Mutating an antibody Fv against a Scopulibacillus biotin/lipoyl-containing protein

The target was a biotin/lipoyl-containing protein from Scopulibacillus, possibly just one domain of it: MHIREIITKRWGEIEILTSPIFGTIEEVIVKGNSVKEFDPLFIIRNEQGALEKITAGLNGIIELLNVKKGDKVVPGTVLAHFKNVYFGK

The starting Fv (heavy chain H:, light chain L:, target residues unprefixed, each chain numbered sequentially) was: VH: EVQLVESGGGLVQPGGSLRLSCAASGFTFSNYLMTWVRQAPGKGLEWVSVIFPGGKTAYADSVKGRFTISRHNSKNTLFLQMNSLRAEDTAVYYCARGKGGPFFDVWGQGTTVTVSS VL: DIQMTQSPSSLSASVGDRVTITCRASQSVGMFLNWYQQKPGKAPKLLIFAASRLQTGAPSRFSGSGSGTDFTLTISSLQPEDFATYYCQQFDGPPKITFGQGTKLEIK

Co-folded model of the target and the binder:
Amino acid sequence: MHIREIITKRWGEIEILTSPIFGTIEEVIVKGNSVKEFDPLFIIRNEQGALEKITAGLNGIIELLNVKKGDKVVPGTVLAHFKNVYFGK
Amino acid sequence: EVQLVESGGGLVQPGGSLRLSCAASGFTFSNYLMTWVRQAPGKGLEWVSVIFPGGKTAYADSVKGRFTISRHNSKNTLFLQMNSLRAEDTAVYYCARGKGGPFFDVWGQGTTVTVSS
Amino acid sequence: DIQMTQSPSSLSASVGDRVTITCRASQSVGMFLNWYQQKPGKAPKLLIFAASRLQTGAPSRFSGSGSGTDFTLTISSLQPEDFATYYCQQFDGPPKITFGQGTKLEIK
Repeated sequence: MHIREIITKRWGEIEILTSPIFGTIEEVIVKGNSVKEFDPLFIIRNEQGALEKITAGLNGIIELLNVKKGDKVVPGTVLAHFKNVYFGK
Repeated sequence: EVQLVESGGGLVQPGGSLRLSCAASGFTFSNYLMTWVRQAPGKGLEWVSVIFPGGKTAYADSVKGRFTISRHNSKNTLFLQMNSLRAEDTAVYYCARGKGGPFFDVWGQGTTVTVSS
Repeated sequence: DIQMTQSPSSLSASVGDRVTITCRASQSVGMFLNWYQQKPGKAPKLLIFAASRLQTGAPSRFSGSGSGTDFTLTISSLQPEDFATYYCQQFDGPPKITFGQGTKLEIK
């Protein structure tokens, strides 16, 4: 299974997670609202039928999930609203 | 029918203020991100601001600190508060909606703002 | 900031021609690019989103291709209603959304 990161800061420094690929949401695996860098968030079935794991690129808080299983996505589709926070050690 | 209708444009002096409105109908307004895009006379399109369903906002550098985008979901209305207006803000202002991202598939007819002494 | 440069700025073509319009980003925007058509006195209309996806209701003679910095919009057989100004629009980096300067397509 290939791992991809979603770069939230690229959308105007708005803390928004976007899909990097075309596909269909196979699973929303985000758990709770606190997220550590590299935590798995979504599984997307790409256009070739392969599953891709989408991981967090930053520590933060999920404020809103914008997709569910079965939703079609393209590059730039909003997956979640995200607040970048420093969790400290 | 899906429709967006802008209003509130007019003539204003430099340094003045205006509030634009965009009335939405025919869709679940609260589920869409909304944007303002402007077009100066004889010029191309210029993005102004966006607001997401969750309330997060972003602005073009040219308007940051002077313009405020907002929405009232229960009234199906998008707003643009424009303060400290300048001549270069003269344009037709369009509102548009995006489903799932900044893919603006429905636009209003535009409202004209003229900033002149 | 990302600049979007369209080529050509204007062109003349005849009905039935194959037309290609290009859009270049000053830095990579991946596939985060849309194309719009605008007729005089009208609001823009979305034609292509995510570089290559045809918007519902847009004619199949329109197609988009490219990724990264170089993108093209192609009209396979030009129709009378296709004479308009075309804009590319990135939605990846600073400023958050940028349009190209436009390409005016005129009757030859």

All structures and binding outcomes here were computed predictions, and none was measured.

The first mutant combined L:M31V, L:F32N, L:F91L and L:G93Y. L:Met31 had rested on Phe22 and Pro75, and L:Phe32 on Pro75 and Gly76. L:Phe91 had grazed Trp11, Pro75 and Gly76, while L:Gly93 had no steady contact. What the set did, basically, was leave predicted binding as it was, so the start remained the working design. L:Val31 kept only Pro75, L:Asn32 and L:Leu91 hardly reached the target, and L:Tyr93 found no partner. A new contact between L:Pro94 and Trp11 may have offset the losses.

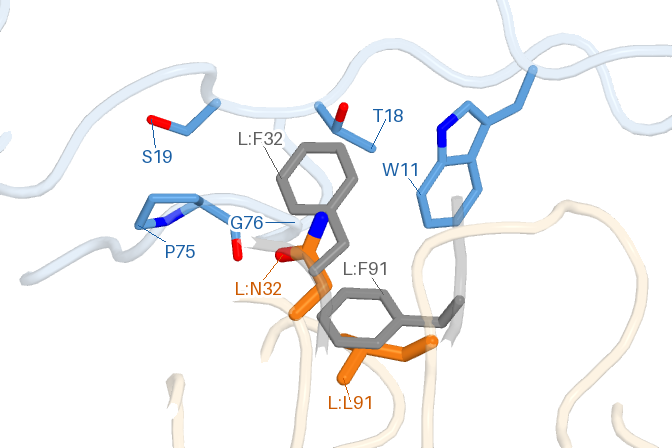
L:F32N and L:F91L near Trp11, Pro75 and Gly76, with old side chains gray, new ones orange and target residues blue. Only one of the repeated predictions is pictured each time, with dashes for its possible hydrogen bonds; the discussion ignores those that don't recur across predictions.

Next came H:G100F and L:K96F. H:Gly100 had shared a backbone-to-backbone hydrogen bond with Val78, and L:Lys96 had lain against Trp11. The pair likely made the binder neither tighter nor looser in the model, and it was not kept. H:Phe100 met Lys72 and hydrogen-bonded through its backbone to Thr77 instead of Val78. Trp11 gained a bond from the L:Asp92 backbone but lost H:Val50, H:Phe52 and H:Pro102, apparently an even trade.

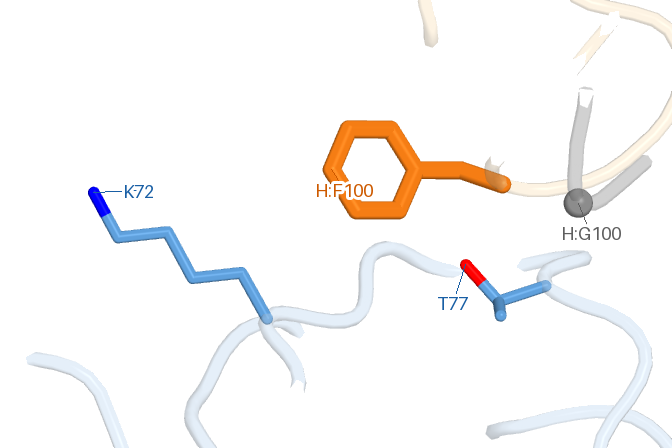
H:G100F with target Lys72 and Thr77.

The third mutant carried H:F103I and L:F91Y. H:Phe103 had covered Val74 and Gly76, whereas L:Phe91 had only glancing contacts. This pair tended to worsen predicted binding and was dropped. The complex could not be modelled with confidence. Losing an aromatic ring from a largely nonpolar loop surface was a plausible cause, though neither mutation was tested alone.

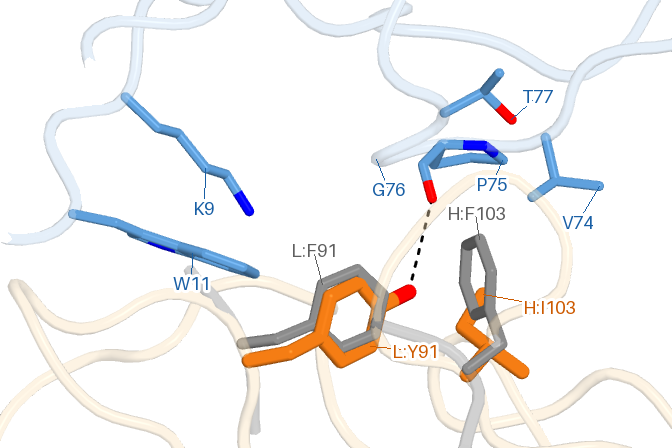
L:F91Y and H:F103I with target Trp11 and the Val74 to Thr77 loop.

H:T57I and H:F103L followed, replacing a threonine that skimmed Ile14 and the same ring over Val74 and Gly76. What they did was sharply reduce predicted binding, and neither was kept. Again no reliable pose emerged. With the previous mutant, this suggested that an aliphatic side chain could not stand in for the flat ring of H:Phe103, although both had a second mutation.

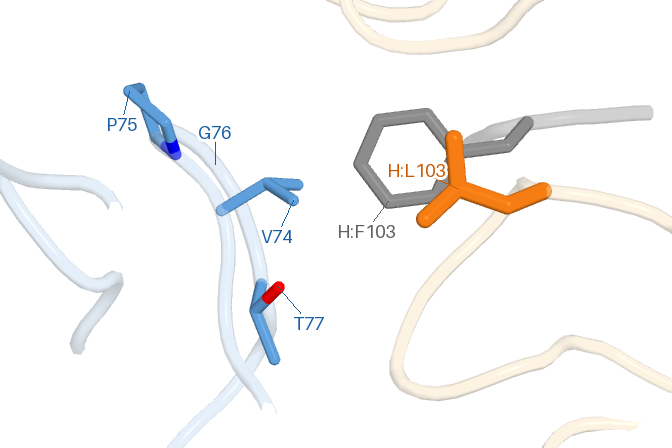
H:F103L beside target Val74, Pro75, Gly76 and Thr77.

L:R53S was tried alone. L:Arg53 had leaned on Phe22 and formed a salt bridge with Glu47. The mutation likely made a far looser binder than the working design, by prediction, and was discarded. Its placement was uncertain, but serine has neither the charge to pair with a glutamate nor the length to lie along a ring, so both interactions were probably lost.

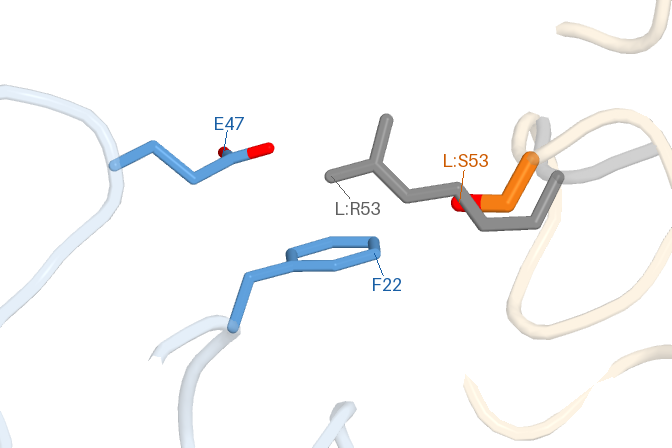
L:R53S with target Phe22 and Glu47.

The sixth mutant paired H:G54I with L:D92Y. H:Gly54 had only brushed Leu64 and His81, as L:Asp92 had Trp11. This pair improved predicted binding greatly and became the working design. H:Ile54 settled against His81, while L:Tyr92 lay along Lys9 and hydrogen-bonded to it through its own backbone. H:Ala58 picked up Trp11 as H:Val50 lost it, and L:Phe32 reached Thr18. Larger side chains seemed to turn near misses into real packing, though the credit could not be divided.

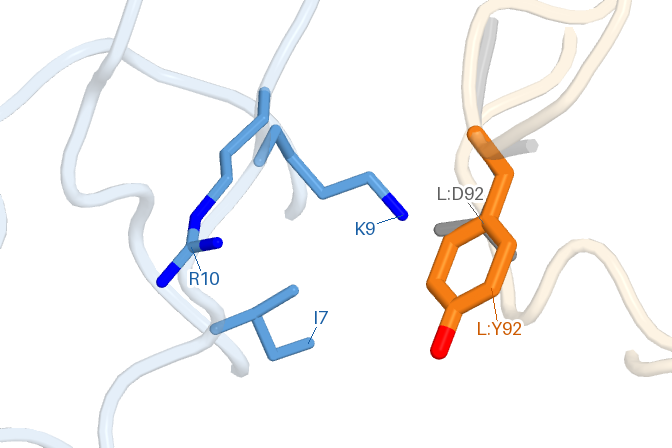
L:D92Y with target Ile7, Lys9 and Arg10.

On that background came L:F49T and L:F91L. The framework residue L:Phe49 had touched Val74, and L:Phe91 by now sat against Trp11 and Gly76. What these did, basically, was cut predicted binding severely, so they were set aside. No dependable pose was available. L:F91L had been tolerated in the first mutant, which pointed tentatively to the loss of L:Phe49, but position 91 had been less engaged then.

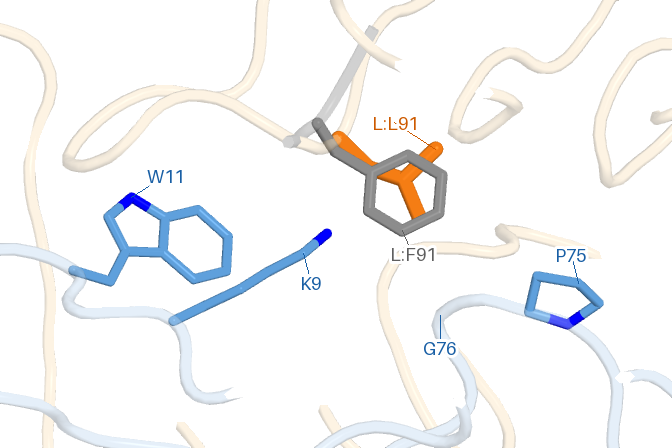
L:F91L with target Lys9, Trp11, Pro75 and Gly76.

The eighth mutant combined H:F52D, H:G55Y, H:G100L and L:F91Y. H:Phe52 had contacted Trp11, Ile14, Ile16 and His81, and H:Gly55 had grazed Glu13. H:Gly100 had held its bond to Val78, and L:Phe91 had touched Trp11 and Gly76. The modelled binder was likely neither tighter nor looser, and the working design stood. H:Asp52 kept Ile14 and His81, hydrogen-bonding to the latter, H:Tyr55 stayed marginal, and H:Leu100 preserved the Val78 bond. L:Tyr91 bonded to the Pro75 backbone, and H:Thr57 paired backbones with Glu13. New hydrogen bonds may have balanced the lost packing.

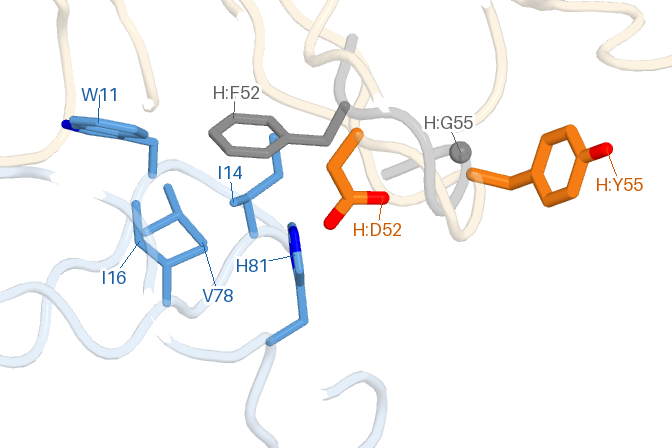
H:F52D and H:G55Y with target Trp11, Ile14, Ile16 and His81.

Then L:K96I replaced the lysine lying against Trp11. This single mutation tended to improve predicted binding, and it joined the working design. L:Ile96 still touched Trp11, while H:Phe52, H:Ala58 and H:Pro102 lost that residue, so the contacts alone did not explain the gain. Possibly isoleucine covered the indole without the cost of partly burying a charge. Phenylalanine here had brought no net gain, but it had come with H:G100F.

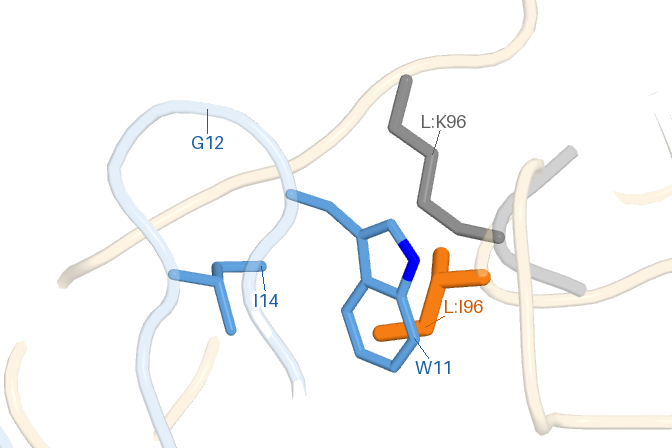
L:K96I with target Trp11, Gly12 and Ile14.

The tenth mutant carried H:V50T and H:G101V. H:Val50 had been in faint contact with Ile14, and H:Gly101 with Gly76 and Val78. What the pair did was lower predicted binding a great deal, and it was rejected. H:Thr50 made no lasting contact, and H:Val101 pressed on Gly76 and Thr77. H:Phe52 exchanged Ile16 for Trp11, while Glu13 lost its packing with H:Lys56 and its bond to the H:Thr57 backbone. Added bulk at the glycine may have shifted the heavy chain, though the polar threonine could also have contributed.

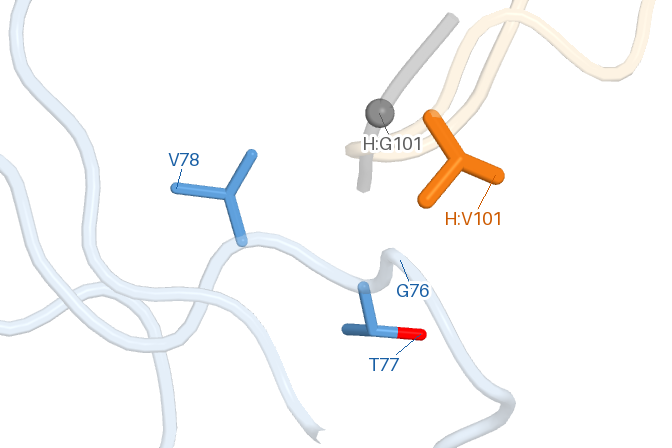
H:G101V with target Gly76, Thr77 and Val78.

Next were H:K56Y, H:F103R, L:G93F and L:P94N. H:Lys56 had lain across Glu13 and Ile14, hydrogen-bonded to the Glu13 backbone and formed a salt bridge with Glu63. H:Phe103 had covered Val74, Gly76 and Thr77. L:Gly93 had skimmed Lys9 and Trp11, and L:Pro94 just Trp11. Together they likely made a much looser binder in the model, and none was kept. There was no trustworthy pose, but removing a salt bridge while putting a charge on a nonpolar patch could explain the result.

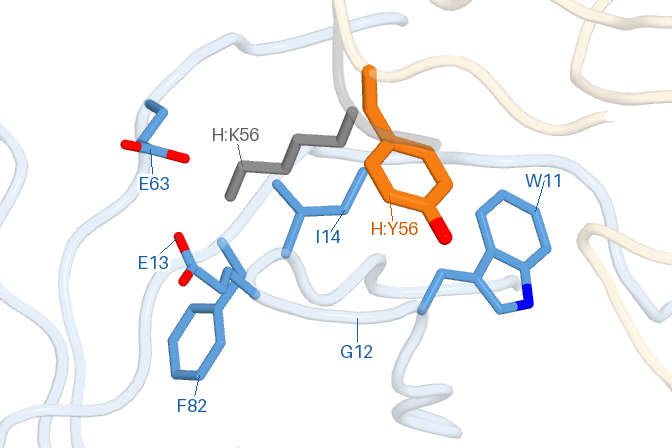
H:K56Y with target Trp11, Glu13, Ile14 and Glu63.

Consider H:K56Y by itself, which replaced that same partner of Glu13, Ile14 and Glu63. It worsened predicted binding greatly and was dropped. The binder could not be placed reliably, and this mutation alone was evidently enough for a large loss. Tyrosine is neutral and stiff, so it presumably could not reproduce the lysine's reach to both a carboxylate and the backbone.

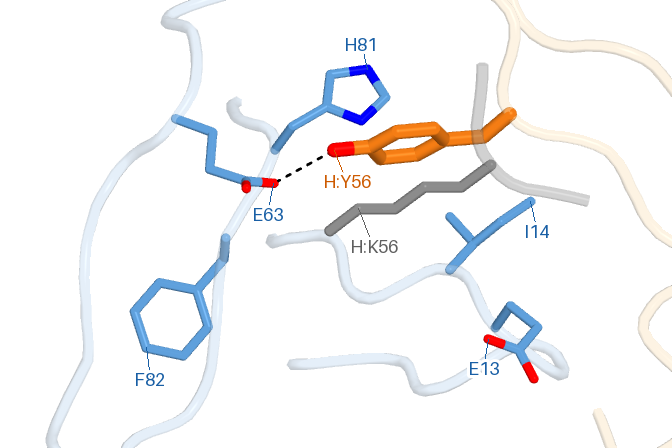
H:K56Y with target Glu13, Ile14, Glu63, His81 and Phe82.

The thirteenth mutant paired H:K56S with L:G93Y, changing that lysine again along with the glycine near Lys9 and Trp11. What they did, basically, was reduce predicted binding steeply, leaving the working design unchanged. H:Ser56 retained only Ile14, L:Tyr93 had no stable contact, and H:Thr57 lost its bond to Glu13, although H:Phe52 regained Trp11. Since small and large replacements both fared badly, the missing charge seemed the likeliest common cause.

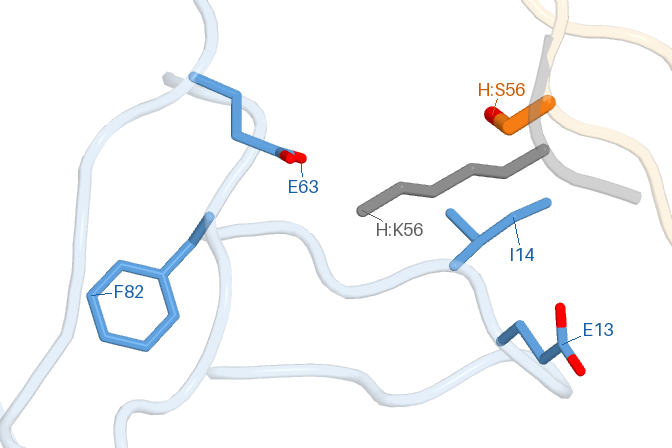
H:K56S with target Glu13, Ile14, Glu63 and Phe82.

H:F52V, H:P53L, H:G100L and L:F32W came next. H:Phe52 had touched Ile14, Ile16 and His81, H:Pro53 had grazed His81, and H:Gly100 had bonded to Val78. L:Phe32 had spanned Ile7, Lys9, Thr18, Pro75 and Gly76. The set likely made a tighter binder, as computed, and became the working design. H:Val52 kept Ile14 and His81, and both H:Leu53 and H:Ile54 reached Leu64. H:Leu100 retained the Val78 bond while adding Asn66, Val67 and Thr77. L:Trp32 covered Lys9, Trp11, Thr18 and Gly76, H:Pro102 regained Trp11, and H:Phe103 lost Gly76. Broader packing around Leu64 to Val67 may have helped, but no mutation was isolated, and H:G100L had also appeared in the neutral eighth mutant.

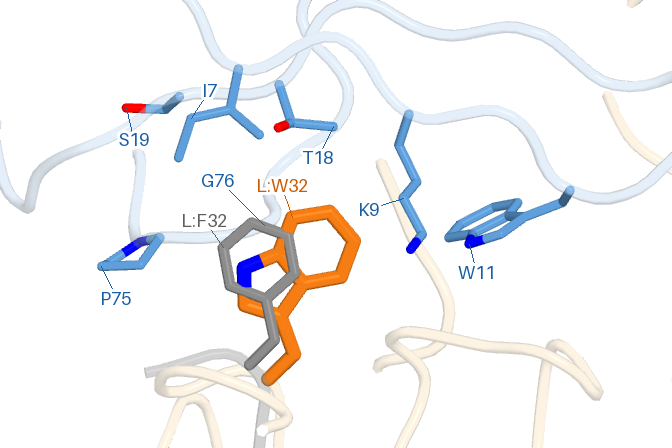
L:F32W with target Lys9, Trp11, Thr18, Pro75 and Gly76.

Consider next L:I96P, which replaced the isoleucine resting on Trp11. It made predicted binding much worse and was not kept. L:Pro96 had no steady hold on the target. Farther away, H:Lys56 lost its bond to the Glu13 backbone and H:Leu100 lost Asn66 and Val67, despite new contacts from H:Phe103, L:Trp32 and L:Gly93. Proline's short, constrained ring probably failed to reach the indole and may have tilted the interface.

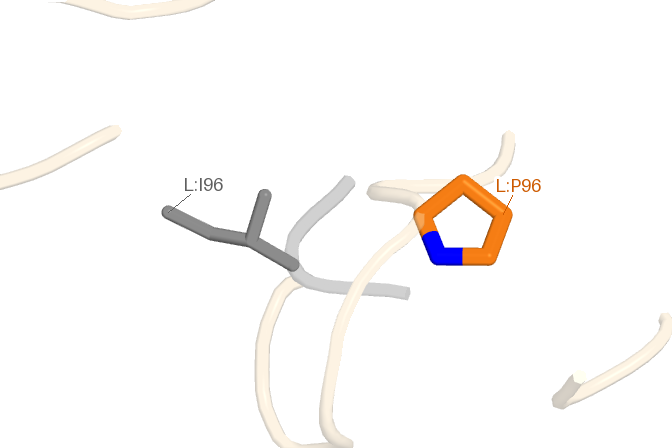
L:I96P, with the old binder laid onto the new pose.

The sixteenth mutant put H:K56Y on the current working design, where the lysine still engaged Glu13, Ile14 and Glu63. What it did was again reduce predicted binding drastically, and it was discarded. No convincing pose emerged, suggesting that the added packing nearby could not replace the lysine's polar interactions.

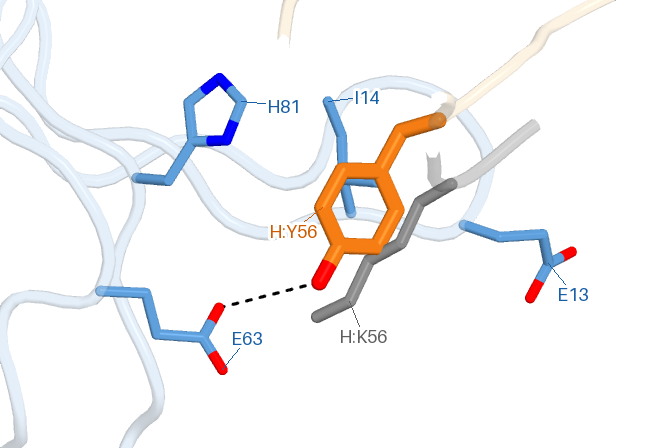
H:K56Y with target Glu13, Ile14, Glu63 and His81.

The best design overall was the fourteenth mutant, predicted to bind far better than the start and with a confidently modelled interface. It carried H:F52V, H:P53L, H:G54I, H:G100L, L:F32W, L:D92Y and L:K96I: VH: EVQLVESGGGLVQPGGSLRLSCAASGFTFSNYLMTWVRQAPGKGLEWVSVIVLIGKTAYADSVKGRFTISRHNSKNTLFLQMNSLRAEDTAVYYCARGKLGPFFDVWGQGTTVTVSS VL: DIQMTQSPSSLSASVGDRVTITCRASQSVGMWLNWYQQKPGKAPKLLIFAASRLQTGAPSRFSGSGSGTDFTLTISSLQPEDFATYYCQQFYGPPIITFGQGTKLEIK

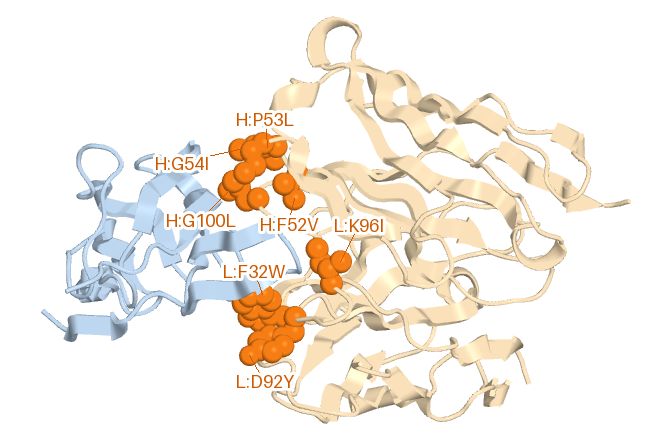
The final complex, with the target pale blue, the binder pale orange and side chains that differ from the start as orange spheres.

Against this target, the predictions favored two long, positively charged side chains: H:Lys56 for Glu63 and the Glu13 backbone, and L:Arg53 for Glu47 and Phe22. They also favored keeping the rings of H:Phe103 and L:Phe49 over Val74, though that evidence came from combined mutations. Around Lys9 and Trp11, the preferred arrangement was aliphatic L:Ile96 with aromatic L:Trp32 and L:Tyr92. Branched nonpolar residues at H:52 to H:54 suited Ile14, Leu64 and His81, and H:Leu100 added packing while keeping the backbone bond to Val78. Of these gains, only L:K96I was shown alone. The predictions argued against neutralizing either charged anchor, replacing H:Phe103 with an aliphatic or charged residue, putting proline at L:96, or combining a polar H:50 with a bulkier H:101.